A phenylalanine on a loop marked the site on the target, a universal stress protein from Nocardioides. Around it lay leucines, histidines and arginines, which faced a 71-residue helical minibinder. All structures and binding effects described here were computed and would need confirmation by experiment.

Target sequence: MTVITGTDGSERAERAVTTAAGVALALGQPLVVVTVHREFGGETFGRLDEEQLMHPSEHAGAIANQSARRVVEEFPGLVAEGRAYAGKPAEGLLLAAADVDASLIVVGNRRVQGAGRVLGSIASEVTRQAPCDVYIAHTQE

Starting binder: MSFEEQIEEFKRRIEAIKDNEEFRVWIDFAEFILKEIEEAVKLGKNPKLIKRMIKYLRKLLNQIEKEIAKQ

A model of the two together, with the target as the first chain:
Amino acid sequence: MTVITGTDGSERAERAVTTAAGVALALGQPLVVVTVHREFGGETFGRLDEEQLMHPSEHAGAIANQSARRVVEEFPGLVAEGRAYAGKPAEGLLLAAADVDASLIVVGNRRVQGAGRVLGSIASEVTRQAPCDVYIAHTQE
Amino acid sequence: MSFEEQIEEFKRRIEAIKDNEEFRVWIDFAEFILKEIEEAVKLGKNPKLIKRMIKYLRKLLNQIEKEIAKQ
């Protein structure tokens, strides 16, 4: 049984990861932090320099791994790892959930100014298609 | 253009697209490269290296902006 959450490296996404970590620890389940990146059609980017800059796709993995390491340090006893997926954000999260047979997907909400709280497009799409429970985390201050 | 002027151009371009969720990971990568360029300038590293980093970031931002425009 595994908890899945996504991050794009933003402060808002990292707050959702923190919520996911707390939930995963409470359930006694491992956490997989997923970063989903688009691939560009027609244009490719390699390393600028073998010693200084990573490949763009490796950057997605680095985001996920940094987030996982952060919450492992913050939540003693938590088992977490990062993974990178290609595609649209909701598609990648759903693929990751299928890959690990996830029991829970944690997604953040998005606030529309002046309208109160609403689900963002990623959370809405995940909620419609998820093969498991979905937890909506509040990512606002 | 000076390195500093190009850095300010990149900051403005990234700011203009920062809220795009679909390409947020690529925008974050562009921010990472920009920080590396800023550090290289601050430390007085090889100008040829800095020019290559700038050229790389310019190509990356051009591509991100192109993909966003298709939406």

In the starting model, binder helix 2 ran along target D8, H37, R38, L53, P56 and H59, while helix 3 met F45, L48 and Q52. Both helices touched that loop phenylalanine, target F40. Each variant was made from the working design, the best binder up to that point, and compared with it.

Carrying L49S+L60H, the complex was predicted to be less stable than the starting one. In helix 3, L49 had packed against target Q52 and L60 against target F45. Both mutations replaced a leucine with a more polar residue, which may have cost hydrophobic packing, but the variant could not be placed reliably and neither could be singled out.

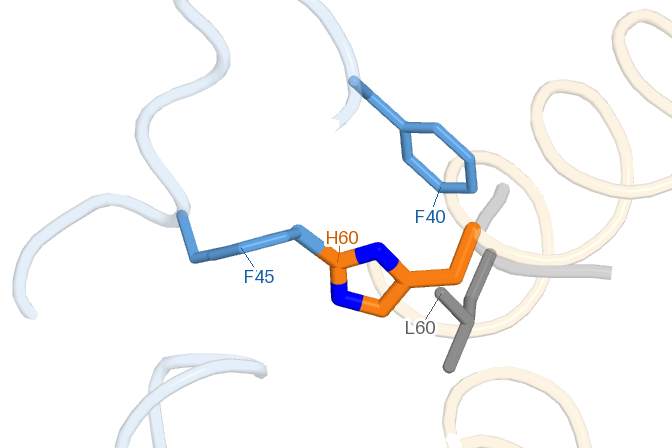
L60H is shown near target F40 and F45, with the old side chain gray, the new one orange and target residues blue. Only one of the repeated predictions is pictured each time, with dashes for its possible hydrogen bonds; the text goes by what most predictions agree on, which may be fewer bonds.

Versus the working design, F29Y was predicted to bind about equally well. The helix 2 ring kept its place against target P56 and H59 and now reached M54, hydrogen bonding to its backbone, while a hydrogen bond to H59 disappeared. One polar contact seemed to have been traded for another, and the starting binder was retained.

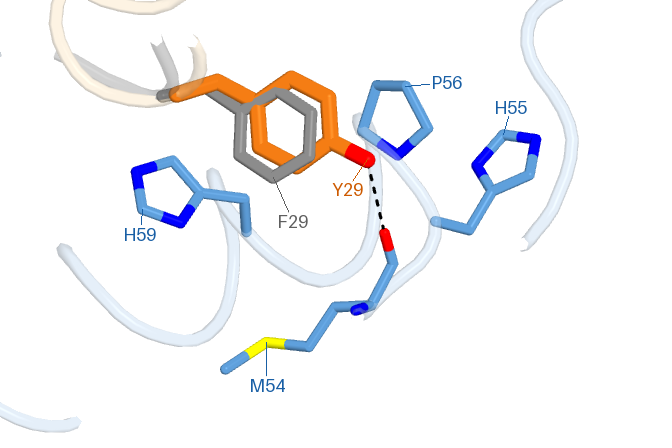
F29Y is shown with target M54, H55, P56 and H59.

With F29Y+F32Y, the binder was predicted to hold the target more tightly, and this became the working design. Y32, one turn along from Y29, preserved the phenylalanine's packing on target L53 and H59 and added M54. Both tyrosines hydrogen bonded to the M54 backbone, as suits a loop with backbone groups free to pair. Since F29Y alone had been neutral, F32Y appeared to make the difference, although it was not tested without Y29.

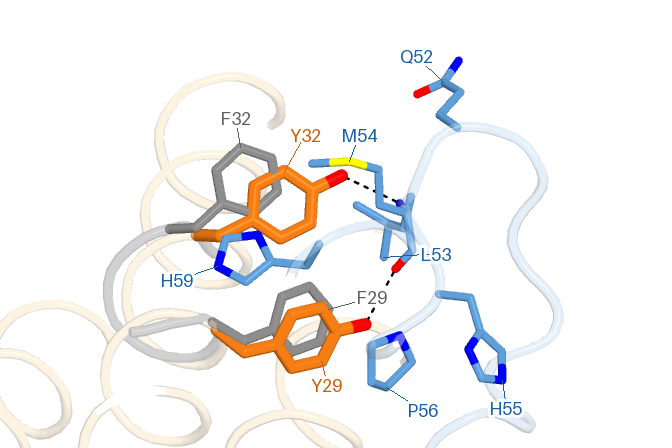
F29Y+F32Y is shown with target L53, M54, H55, P56 and H59.

L60V was a predicted gain for binding and was carried forward. The binder shifted, and the shorter side chain packed on target F40 instead of F45. Binder Y29 also reached F40, and Q63 and E67 took over contact with target R38 from E22 and F23. A compact hydrophobic residue may have let helix 3 settle more favorably around F40.

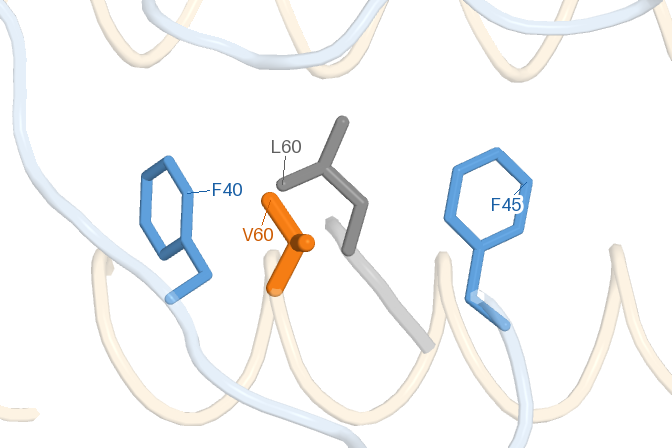
L60V is shown with target F40 and F45.

Carrying K59E+I64M, the modelled complex appeared more stable, and both mutations were kept. K59 had only grazed target F40, G41 and G42, and I64 had packed on F40, yet neither replacement made a persistent contact. Further along helix 3, L49 and R52 met target E51, with R52 forming a salt bridge. Contacts at the mutated positions did not explain the improvement.

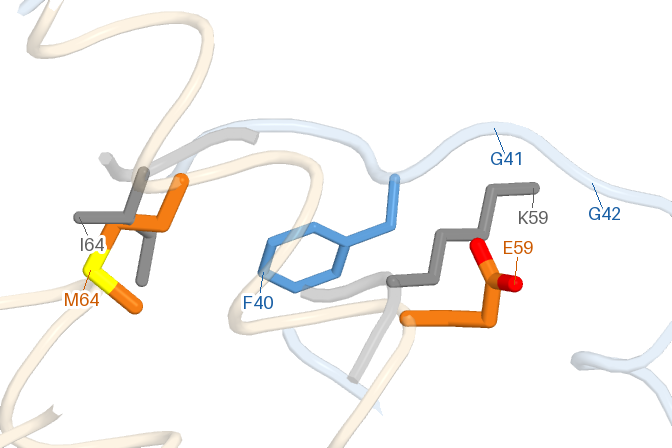
K59E+I64M is shown with target F40, G41 and G42.

Versus the working design, Y29H was predicted to bind far worse. Y29 had sat among target F40, M54, H55, P56 and H59 while hydrogen bonding to the M54 backbone. With histidine, no reliable binding mode emerged. Its smaller, more polar ring probably could not fill a space that had accepted both phenylalanine and tyrosine.

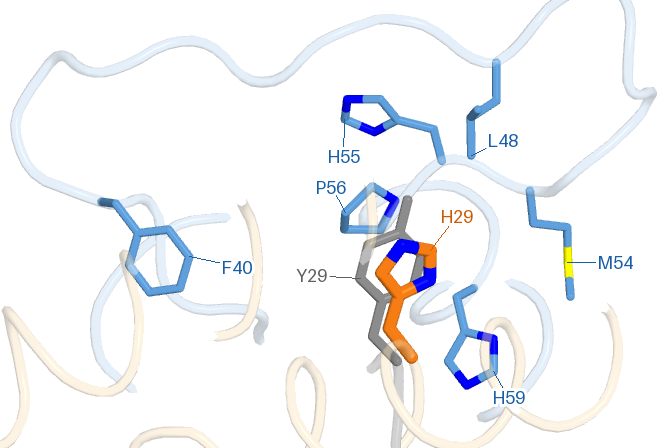
Y29H is shown with target F40, M54, H55, P56 and H59.

With F23A+Y29R, the binder was expected to hold the target much less tightly. F23, in the loop before helix 2, had only brushed target R38, whereas Y29 was deeply engaged. Exchanging that ring for a flexible, charged chain was the likelier cause, though the pairing and the uncertain placement of the variant left this unproven.

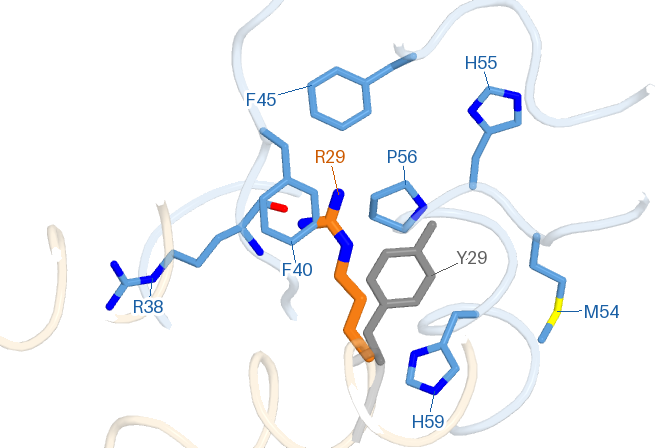
Y29R, laid onto the earlier design's pose, is shown with target F40, M54, H55, P56 and H59.

D28T+L49M was predicted to be roughly neutral for binding and was not adopted. D28 had packed on target H59, while threonine made only glancing contact with H59 and I63. Methionine at 49 rested against target E51 as leucine had, suggesting some latitude among hydrophobic residues there.

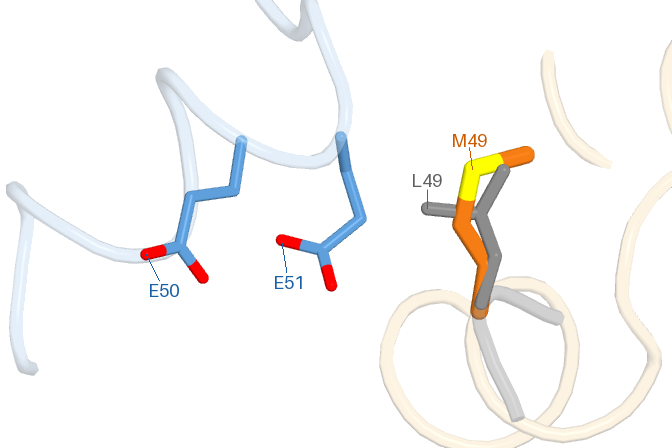
L49M is shown with target E50 and E51.

Carrying Y29L+Y32W, the complex was computed to be far less stable. Both tyrosine hydrogen bonds to the target M54 backbone were at stake, along with packing from L53 to H59. Leucine lacks a flat ring and a hydroxyl, and tryptophan is bulkier with a differently placed donor. Either could have spoiled the fit, and no dependable pose was obtained.

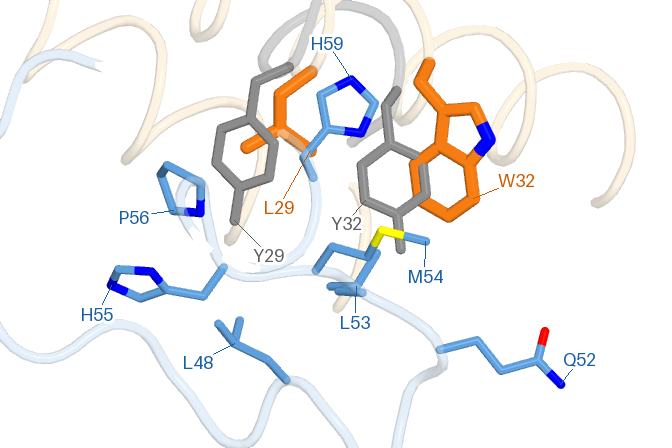
Y29L+Y32W is shown with target L53, M54, H55, P56 and H59.

Versus the working design, Y32K+Y56L bound far worse in the prediction. Y32 had covered target L53, M54 and H59, and Y56 in helix 3 had rested on F45, L48 and L53. The variant's position on the target was unresolved. Removing both rings around L53 plausibly undermined the packing, but their separate contributions remained unknown.

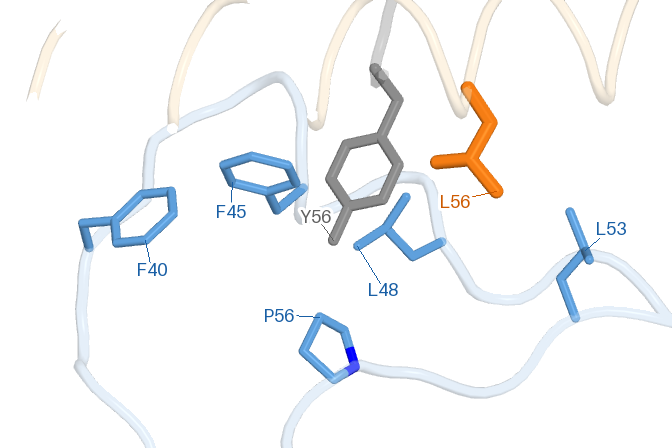
Y56L is shown with target F40, F45, L48, L53 and P56.

With M53R+V60L, the binder was predicted to grip the target much less tightly. Binder residue 53 still touched target L53 but lost E51, so the arginine gained no salt bridge. The restored L60 reached both F40 and F45, while binder Y29 lost F40. Undoing the favorable valine probably contributed, and placing a charge against a leucine may have added to the loss.

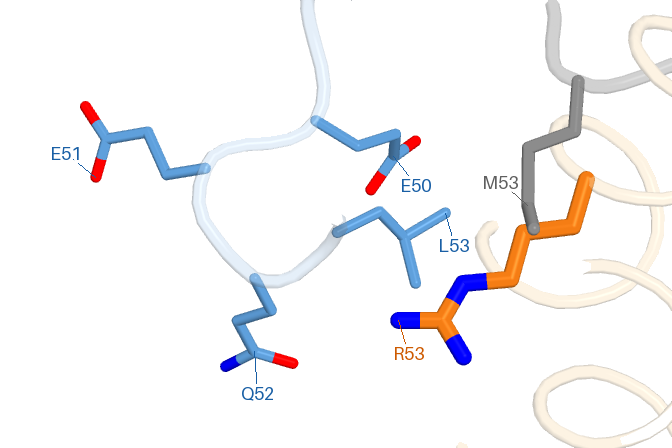
M53R is shown with target E50, E51, Q52 and L53.

W26S+D28S was a predicted gain for binding and entered the working design. W26 had packed on target R38 and F40, and serine retained only F40. S28 hydrogen bonded to target H59, where the aspartate had by then only been packing. Helix 3 also adjusted, leaving target E51 as K55 met T44 and Y56 met F40. The gain could have come from the hydrogen bond, from reduced bulk beside F40, or from both.

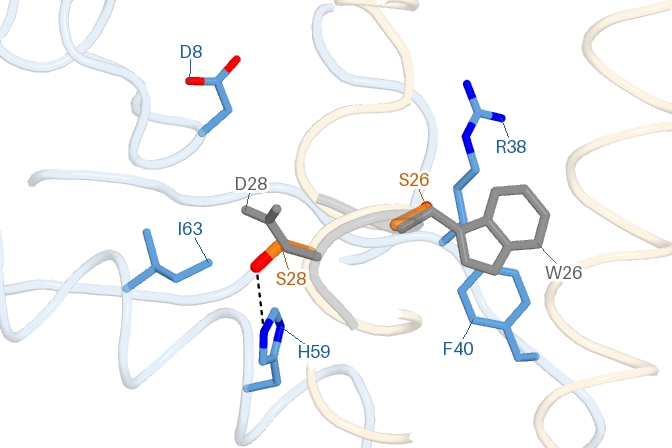
W26S+D28S is shown with target R38, F40 and H59.

Carrying F23Q+M64K, the modelled complex appeared far less stable. F23, which now packed on target R38, gave way to a glutamine that scarcely reached it. M64 had no lasting contact, whereas lysine touched F40 and brought a positive charge close to R38. The salt bridge from binder E22 to R38 also vanished. Charge repulsion and lost packing at this arginine were both plausible causes.

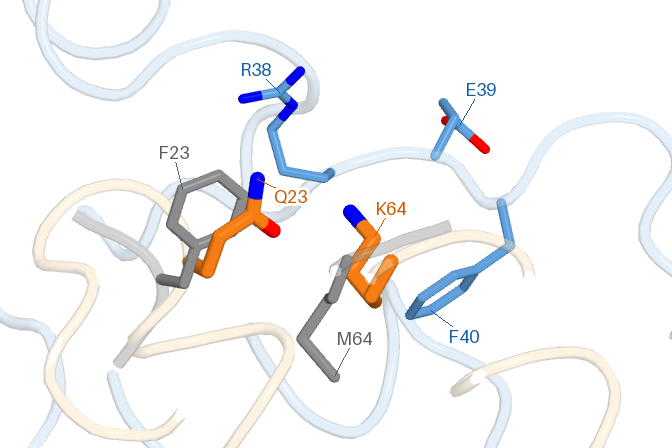
F23Q+M64K is shown with target R38, E39 and F40.

Versus the working design, R24E+Y56N was predicted to bind about as well, and it was not kept. Residue 24 packed on target D8 with either charge. Y56 had spread across target F40, G41, T44, F45, L48 and L53, while asparagine kept L48 and hydrogen bonded to T44 and the G41 backbone. These polar contacts may have offset the lost packing, so a ring at 56 did not seem essential.

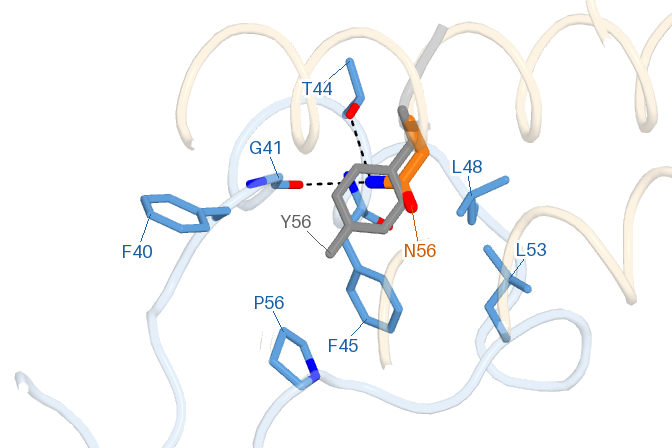
Y56N is shown with target F40, G41, T44, F45, L48 and L53.

With E22D, the binder was expected to hold the target about as tightly, and glutamate was retained. E22 had formed a salt bridge with target R38 and packed on P89. The shorter aspartate instead made a backbone hydrogen bond with R38 and a hydrogen bond to target S121. This loop position apparently allowed alternative polar arrangements.

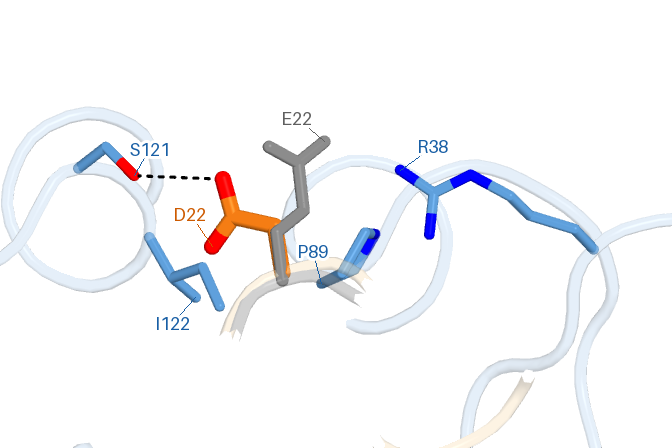
E22D is shown with target R38, P89 and S121.

Y29N was a large predicted loss for binding. Asparagine kept contact with target H59 but gave up F40, H55, P56 and the hydrogen bond to the M54 backbone. Together with the other replacements at 29, this suggested that a six-membered aromatic ring was needed to span these residues, and that the ability to hydrogen bond was not enough.

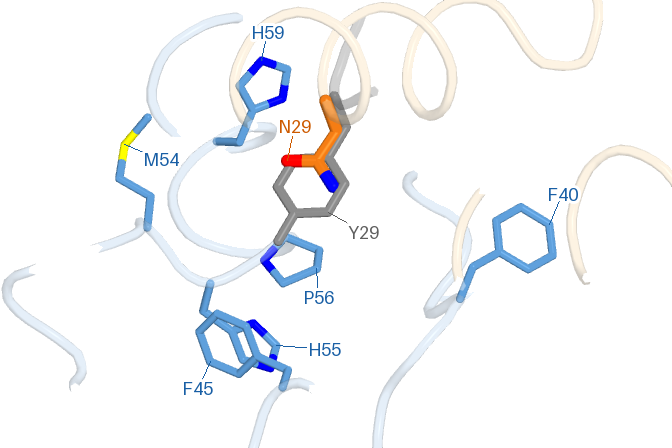
Y29N is shown with target F40, M54, H55, P56 and H59.

Carrying R52L+E59K, the complex was computed to be about as stable as before, and the pair was not adopted. R52 had lightly touched target T44, R47 and L48, while leucine packed on R47 and L48. Residue 59 hydrogen bonded to target T44 as either glutamate or lysine, consistent with a threonine hydroxyl being able to donate or accept.

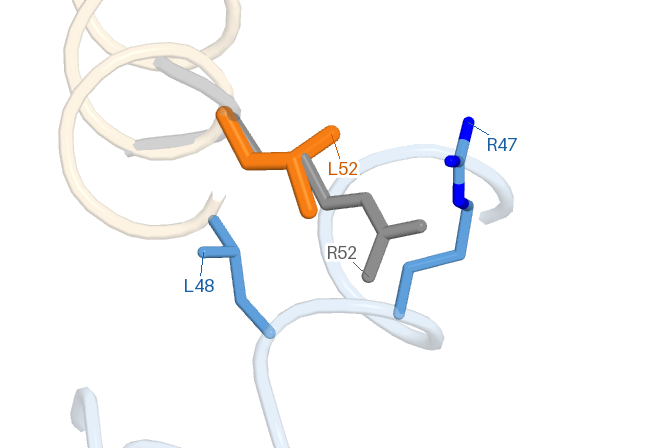
R52L is shown with target R47 and L48.

Versus the working design, K55R+M64L was predicted to bind similarly and was not kept. K55 had packed on target T44, whereas arginine lay near the like charge of R47 with no evident net penalty. Neither methionine nor leucine at 64 made sustained contact with the target.

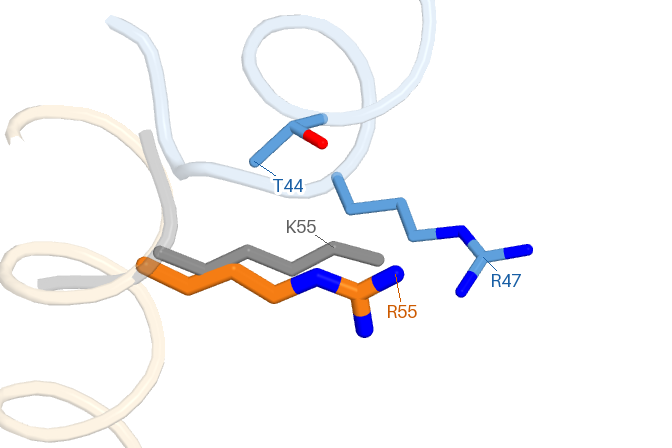
K55R is shown with target T44 and R47.

The best design overall carried W26S+D28S+F29Y+F32Y+K59E+L60V+I64M. It was predicted to bind far better than the starting binder, and its interface was modelled with confidence.

Final binder: MSFEEQIEEFKRRIEAIKDNEEFRVSISYAEYILKEIEEAVKLGKNPKLIKRMIKYLREVLNQMEKEIAKQ

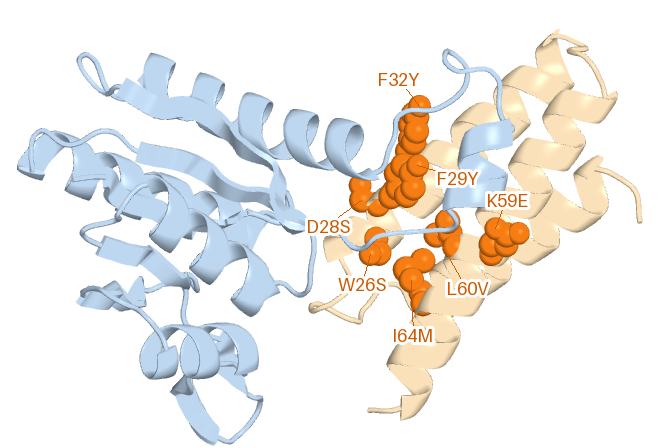
The whole final complex is shown with the target pale blue, the binder pale orange and the side chains that differ from the start as orange spheres.

The predictions favored an interface built on binder positions 29 and 32, facing the target stretch from L53 to H59. Position 29 called for a six-membered aromatic ring, and tyrosines at both positions combined packing with hydrogen bonds to the M54 backbone. Around target F40, compact side chains were favored: valine at 60 and, as a pair, serines at 26 and 28, the latter hydrogen bonding to H59. Binder I33, M53 and Y56 completed the packing on target L53, and V25 rested on D8, T35 and H37. Positions 22, 24, 49, 52, 55, 56 and 59 tolerated some change, mostly tested in pairs.

The predictions most clearly disfavored smaller polar residues at 29. Less certainly, because each came with another mutation, they also argued against leucine or arginine at 29, lysine or tryptophan at 32, arginine at 53, histidine at 60, and glutamine at 23 or lysine at 64 beside target R38.